The target is a bacterial methylated-DNA-[protein]-cysteine S-methyltransferase DNA binding domain-containing protein.

Target sequence: MLDEALIYEILSVVSEIPAGCVATYGQIAALIGRPKNARVVGRVLHGSELYGDFPCHRVVNHAGRLVPGWDAQSALLAEEGVPFRDERHVALSRCQWTP

Starting nanobody, numbered sequentially along the chain: EVQLVESGGGLVQAGGSLRLFCAASGFPVFTIRMAWLRQAPGKRREWVADITLLGNTEYADSVKDRFTISRDNAKNTVSLQMNSLKPEDTAIYFCARLRPFNRADPEERQAAADYWGQGTQVTVSS

Predicted complex (target, then binder):
Amino acid sequence: MLDEALIYEILSVVSEIPAGCVATYGQIAALIGRPKNARVVGRVLHGSELYGDFPCHRVVNHAGRLVPGWDAQSALLAEEGVPFRDERHVALSRCQWTP
Amino acid sequence: EVQLVESGGGLVQAGGSLRLFCAASGFPVFTIRMAWLRQAPGKRREWVADITLLGNTEYADSVKDRFTISRDNAKNTVSLQMNSLKPEDTAIYFCARLRPFNRADPEERQAAADYWGQGTQVTVSS
């Protein structure tokens, strides 16, 4: 069972990701001091609407791949100027957030 | 268990300075947005300042350029440096932890507090 403190830590980091940048699940996990818990980050983001409107579209996997089944994600990122290398992957080396 | 303990309040003359401290336990202060709130006699509690886990700061218009929020990760404390104090700054000051938000006005920031301490009294005499 995820505790609320961990949820808040993850969402706090996600809220800091600037428009035009992306972060990886592993990057967020590392920023909260739990680098082996990238899967937990994904679980929290999946349920994040219970806690408010967060820029979850700015989170991608380690290869820059978008969330499967989320068709609107690419348009949201493109609107923010995020570069793509194909329709399902951002050009991670050019847009990954460096906090 | 989460605990927030404020200190450093007192009586000070208008134009003076005071530094408040907040000792946190039960969570690291660098993992969540931390804030100072205040409540003047007969008034609603209001948001004063907050600092994000990445060190970004925001201030209420009434205290901008006079107050500075800061954080010491090693000591797990949050501080509020208050300069050029005015009688209108007289209040009980609370250290608070805020639920995450993407964007919020001052009233929404105050409403986001899920824990706060007992407070420390600041009294500014004219």

All structures and binding effects here are inferred by computation, not observed in experiments.

## Mutant 1: N56R/R99P/P100N

N56R adds a positive charge to CDR2, while R99P/P100N removes one from CDR3 and shifts a proline. The starting nanobody, our reference, has no reliable placement on the target, so its contacts are unknown. Under these mutations, predicted binding is worse. The mutant cannot be placed reliably either.

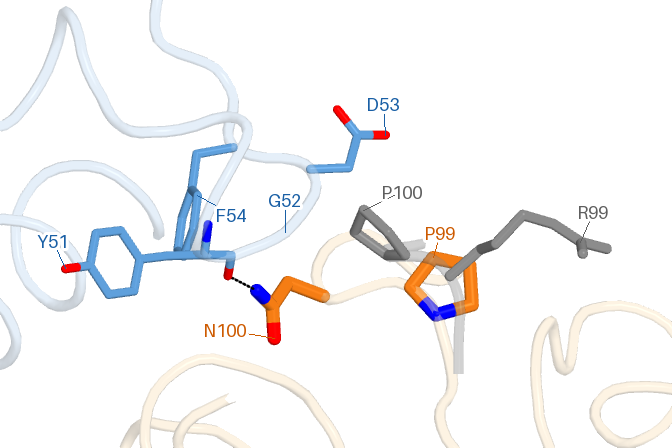
P100N and R99P near target Y51, D53 and F54, with the old binder laid onto the new pose, old side chains gray, new ones orange and target residues blue. Throughout, dashed lines are the polar contacts of just the one model drawn; the discussion ignores those that don't recur across predictions.

## Mutant 2: T52V/L54I/R99K

These conservative mutations remove a hydroxyl, move a branch and exchange one positive side chain for another. Together they are expected to weaken binding. The pose stays uncertain, so no contact explains the loss.

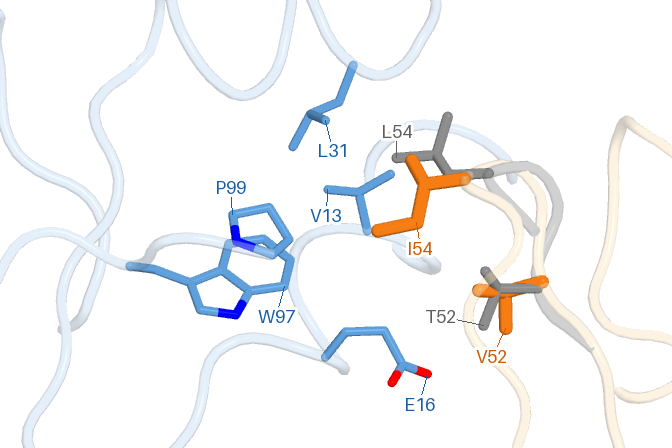
L54I and T52V near target V13, E16 and W97, with the old binder laid onto the new pose.

## Mutant 3: T31V

In CDR1, a methyl replaces threonine's hydroxyl. Following T31V, the target is predicted to be bound less well than by the reference. The two residues are similar in shape, so polarity may matter here.

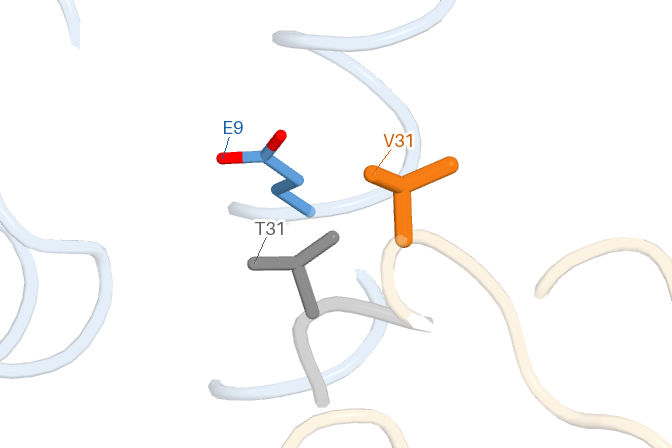
T31V beside target E9.

## Mutant 4: T52I/P100Q/N102R

CDR2 becomes more hydrophobic, while CDR3 loses a proline and gains a charge. Per the model, this probably lowers affinity. There is still no dependable interface to show why.

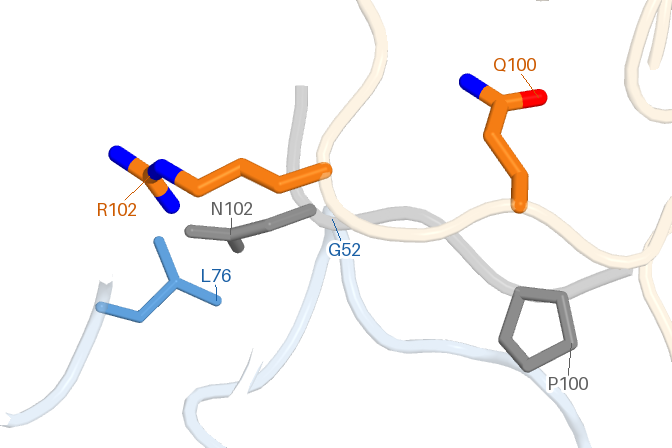
P100Q and N102R with target G52 and L76, the old binder laid onto the new pose.

## Mutant 5: L53W/F101H

A bulky tryptophan enters CDR2, and a more polar ring enters CDR3. Under this pair, modelled binding is worse. The placement remains unclear, and either mutation could be responsible.

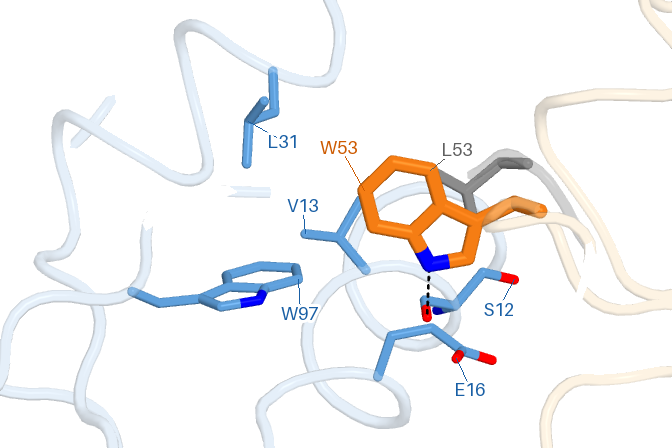
L53W among target S12, V13, E16, L31 and W97.

## Mutant 6: F101R

An aromatic ring in CDR3 gives way to a flexible, charged side chain. F101R is expected to weaken binding. The ring may support the loop or meet the target, but no trustworthy pose shows either.

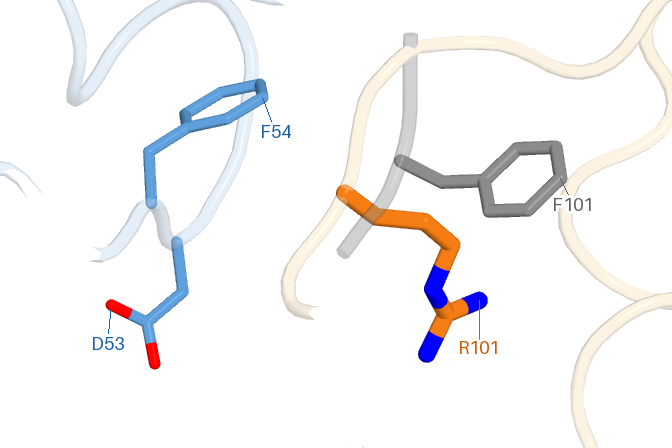
F101R near target D53 and F54.

## Mutant 7: I32F/T52S/N56R

CDR1 gains a ring, while CDR2 loses a methyl and gains an arginine. Following these mutations, predicted binding falls below the reference's. Again, the contacts are too uncertain to supply a reason.

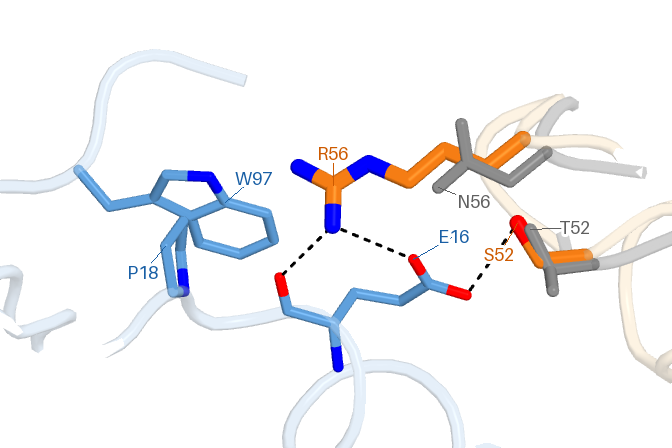
N56R and T52S near target E16, P18 and W97.

## Mutant 8: L54I

This mutation from mutant 2 now appears alone, moving the side chain's branch closer to the backbone. Per the model, it probably lowers affinity. That hints that shape matters here, although the pose is unresolved.

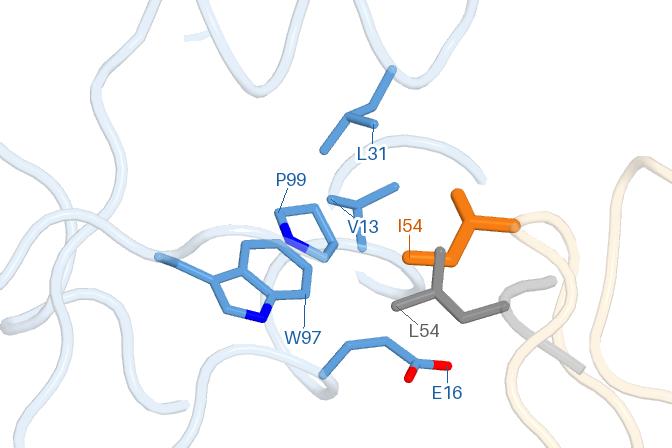
L54I near target V13, E16, L31, W97 and P99.

## Mutant 9: R33S/R103S

Two arginines with unknown contacts, in CDR1 and CDR3, shrink to serine. Under R33S/R103S, predicted binding is far better, and this mutant becomes the reference.

The nanobody now takes a well-defined position against the target helix carrying Y8 through E16 and the loop around target D53 and F54. Neither serine makes a lasting contact, so the gain may come from removing obstructive bulk or charge. The pair does not tell us which removal matters.

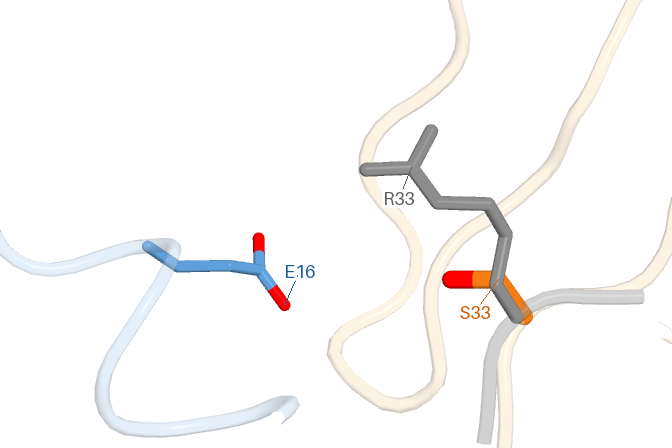
R33S with target E16.

## Mutant 10: L54F/P100Q

In the reference, binder L54 rests against target E16 and W97, and P100 sits against target Y8, L11 and F54. L54F/P100Q is expected to weaken binding greatly.

The defined pose is lost. Polar glutamine may suit that hydrophobic patch poorly and loosen CDR3, or the new phenylalanine may crowd its neighbours.

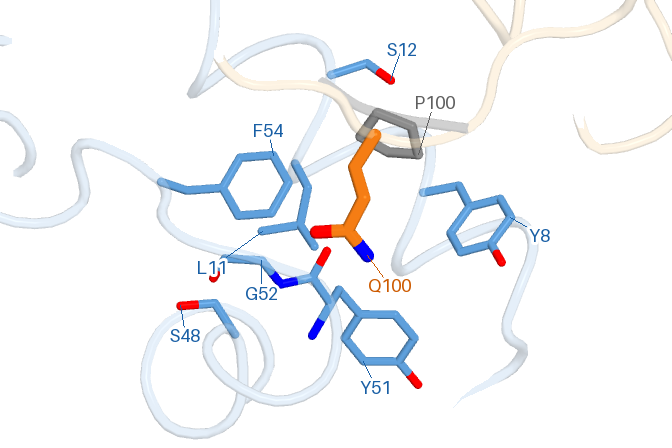
P100Q near target Y8, L11 and F54, with the mutant laid onto the earlier pose.

## Mutant 11: L53F/N102T

Binder L53 lies against target E9, S12 and V13, while N102 hydrogen-bonds to the backbone of target D53. Following L53F/N102T, the target is predicted to be bound less tightly than by the reference.

F53 keeps leucine's contacts and reaches target I32, and binder L54 gains a backbone hydrogen bond to target E16. T102 touches target F54 but lacks the bond to D53, a loss that may outweigh those gains.

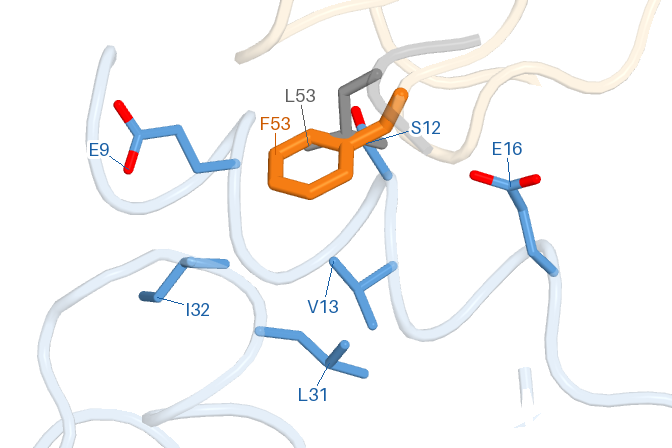
L53F among target E9, S12, V13 and I32.

## Mutant 12: T52V

Binder T52 touches target E16 and hydrogen-bonds to it. Per the model, T52V probably lowers affinity by a wide margin.

Valine still touches E16 but has no hydroxyl to offer it. Binder L54 gains a backbone bond to the same glutamate, which apparently cannot make up for the missing polar partner.

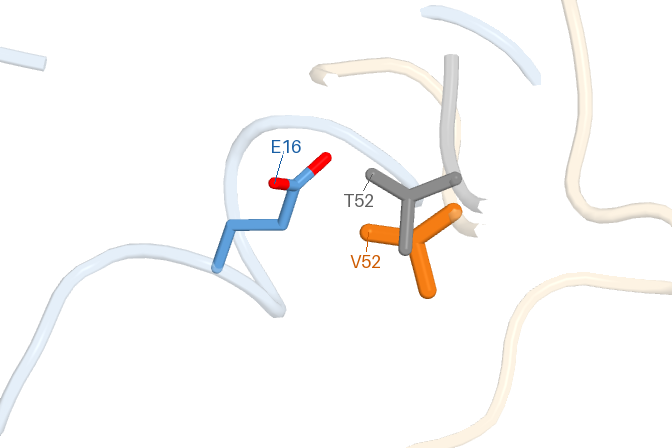
T52V beside target E16.

## Mutant 13: T31I/I32F

In CDR1, T31 leans on target E9 and binder I32 on target Y8. Under T31I/I32F, computed binding is far worse.

The nanobody no longer has a clear placement. Both replacements are larger and may crowd the helix, and isoleucine also removes a polar group beside a glutamate.

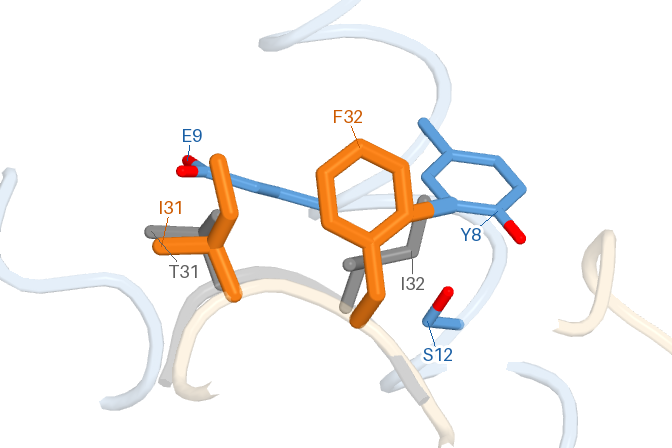
T31I and I32F near target Y8, E9 and S12.

## Mutant 14: T31N/P100G/F101V

Binder T31 meets target E9, P100 covers the hydrophobic patch, and F101 only grazes target S15 and F54. Replacing all three is expected to weaken binding sharply.

No reliable pose survives. Glycine gives up proline's rigidity and packing surface, a plausible cause, though the other mutations may contribute.

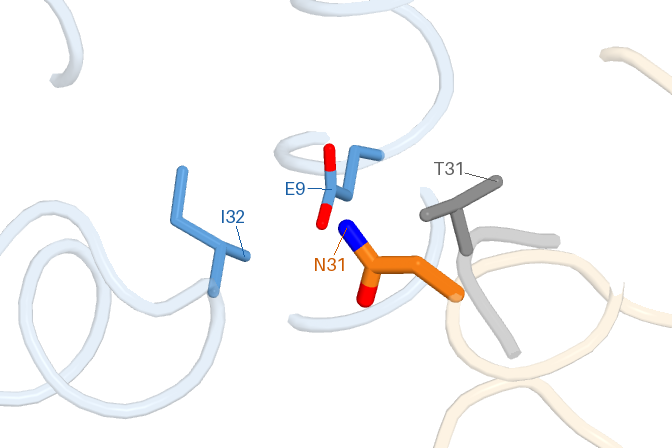
T31N near target E9 and I32, with the mutant laid onto the earlier pose.

## Mutant 15: L54Q/P100I

Binder L54, against target E16 and W97, turns polar, while P100, against target Y8, L11 and F54, becomes another hydrophobic residue. Following L54Q/P100I, predicted binding drops far below the reference's.

The pose again becomes uncertain. Hydrophobicity alone may not substitute for proline's shape, or glutamine may be a poor partner for W97.

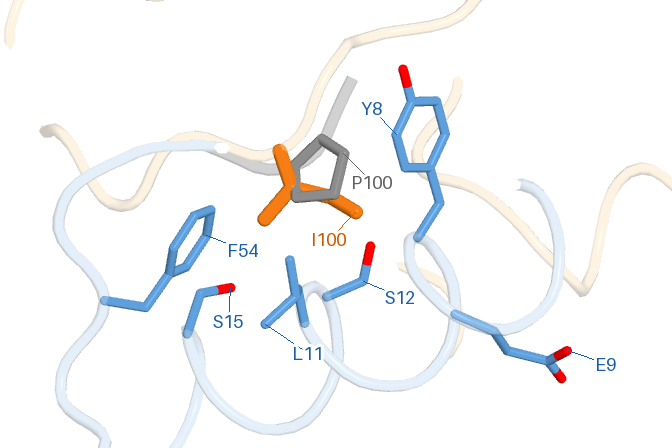
P100I near target Y8, L11 and F54, with the mutant laid onto the earlier pose.

## Mutant 16: L53Y

Tyrosine replaces the leucine lying along target E9, S12 and V13. Per the model, L53Y probably boosts affinity greatly, and it joins R33S/R103S in the reference.

Y53 keeps those contacts, extends to target I32 and hydrogen-bonds to E9. The bond from binder L54's backbone to target E16 also appears. Tyrosine seems to suit a surface with hydrophobic residues for its ring and an acid for its hydroxyl.

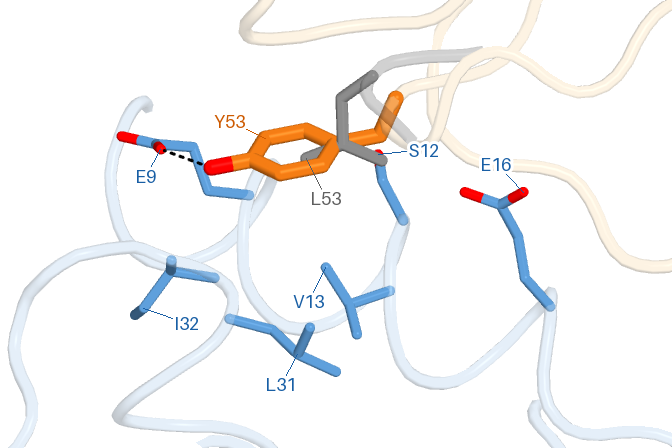
L53Y among target E9, S12, V13, E16 and I32.

## Mutant 17: Y53F

This mutation removes only the hydroxyl of Y53, the residue bonded to target E9. Under Y53F, predicted binding is far worse.

Phenylalanine touches the same target residues, including I32, but the hydrogen bond is gone. Much of tyrosine's advantage therefore seems to lie in its hydroxyl.

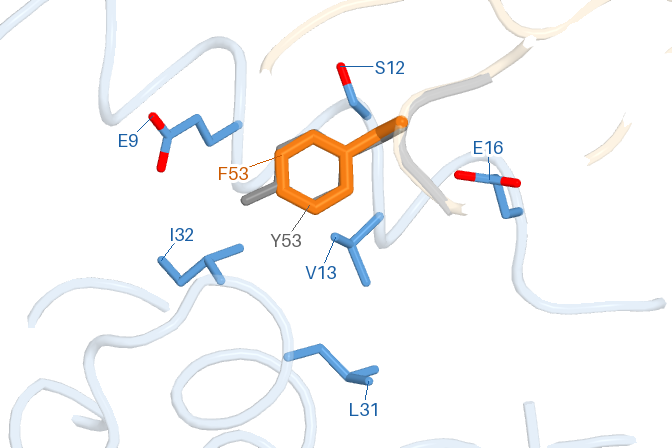
Y53F among target E9, S12, V13 and I32.

## Mutant 18: F30R/I32M/S33R

In CDR1, binder I32 touches target Y8, while F30 and S33 make no consistent contact. F30R/I32M/S33R is expected to improve binding, and this mutant becomes the reference.

M32 stays against Y8, R33 brushes target S15, and R30 finds no steady partner. Binder Y53 gains a backbone hydrogen bond to target E16. Flexible methionine may ease the fit, or the arginines may complement the acidic helix, but neither effect is isolated. The return of R33 hints that R103S mattered more in mutant 9, although the surrounding sequence has changed.

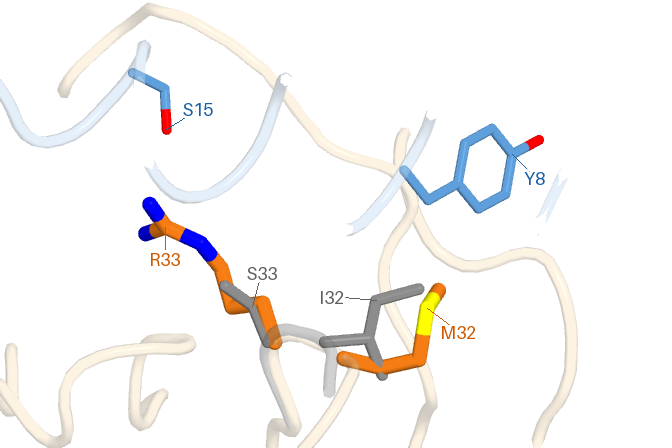
I32M and S33R near target Y8 and S15.

## What the target wants

Mutant 18 is the best of the series, with predicted binding far better than the starting nanobody's. Its net mutations are F30R/I32M/L53Y/R103S.

Final sequence: EVQLVESGGGLVQAGGSLRLFCAASGFPVRTMRMAWLRQAPGKRREWVADITYLGNTEYADSVKDRFTISRDNAKNTVSLQMNSLKPEDTAIYFCARLRPFNSADPEERQAAADYWGQGTQVTVSS

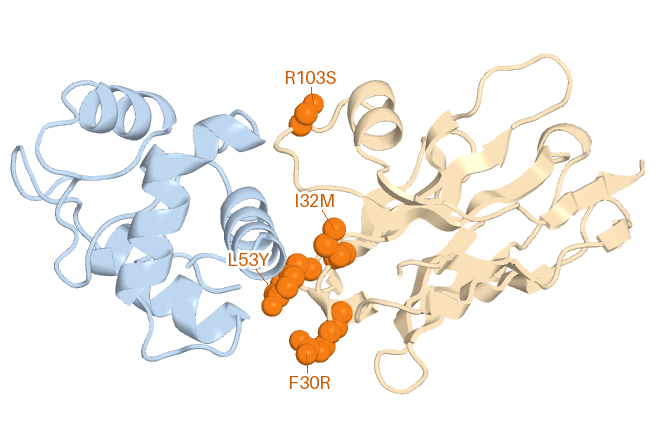
The final complex, with the target pale blue, the binder pale orange and side chains that differ from the start as orange spheres.

The predictions favor hydrogen-bond donors facing the target's helix glutamates. The clearest evidence is for two binder hydroxyls: T52 toward target E16, and Y53 toward target E9, with its ring over target S12, V13 and I32. Binder N56 and the backbones of Y53 and L54 also bond to E16.

Around that polar centre, the modelled interface uses hydrophobic packing: binder L54 against target W97, M32 against target Y8, and compact, rigid P100 against target Y8, L11 and F54. Binder R99 also rests on Y8, the small, polar T31 meets E9, and N102's amide reaches the backbone of target D53. These preferences are less certain, since most were probed in combination.

The predictions argue most clearly against removing the hydroxyl at binder position 52 or 53, even when the replacement keeps the shape. More tentatively, they favor leaving T31, L54, P100 and N102 in place and keeping a small, neutral residue rather than arginine at 103.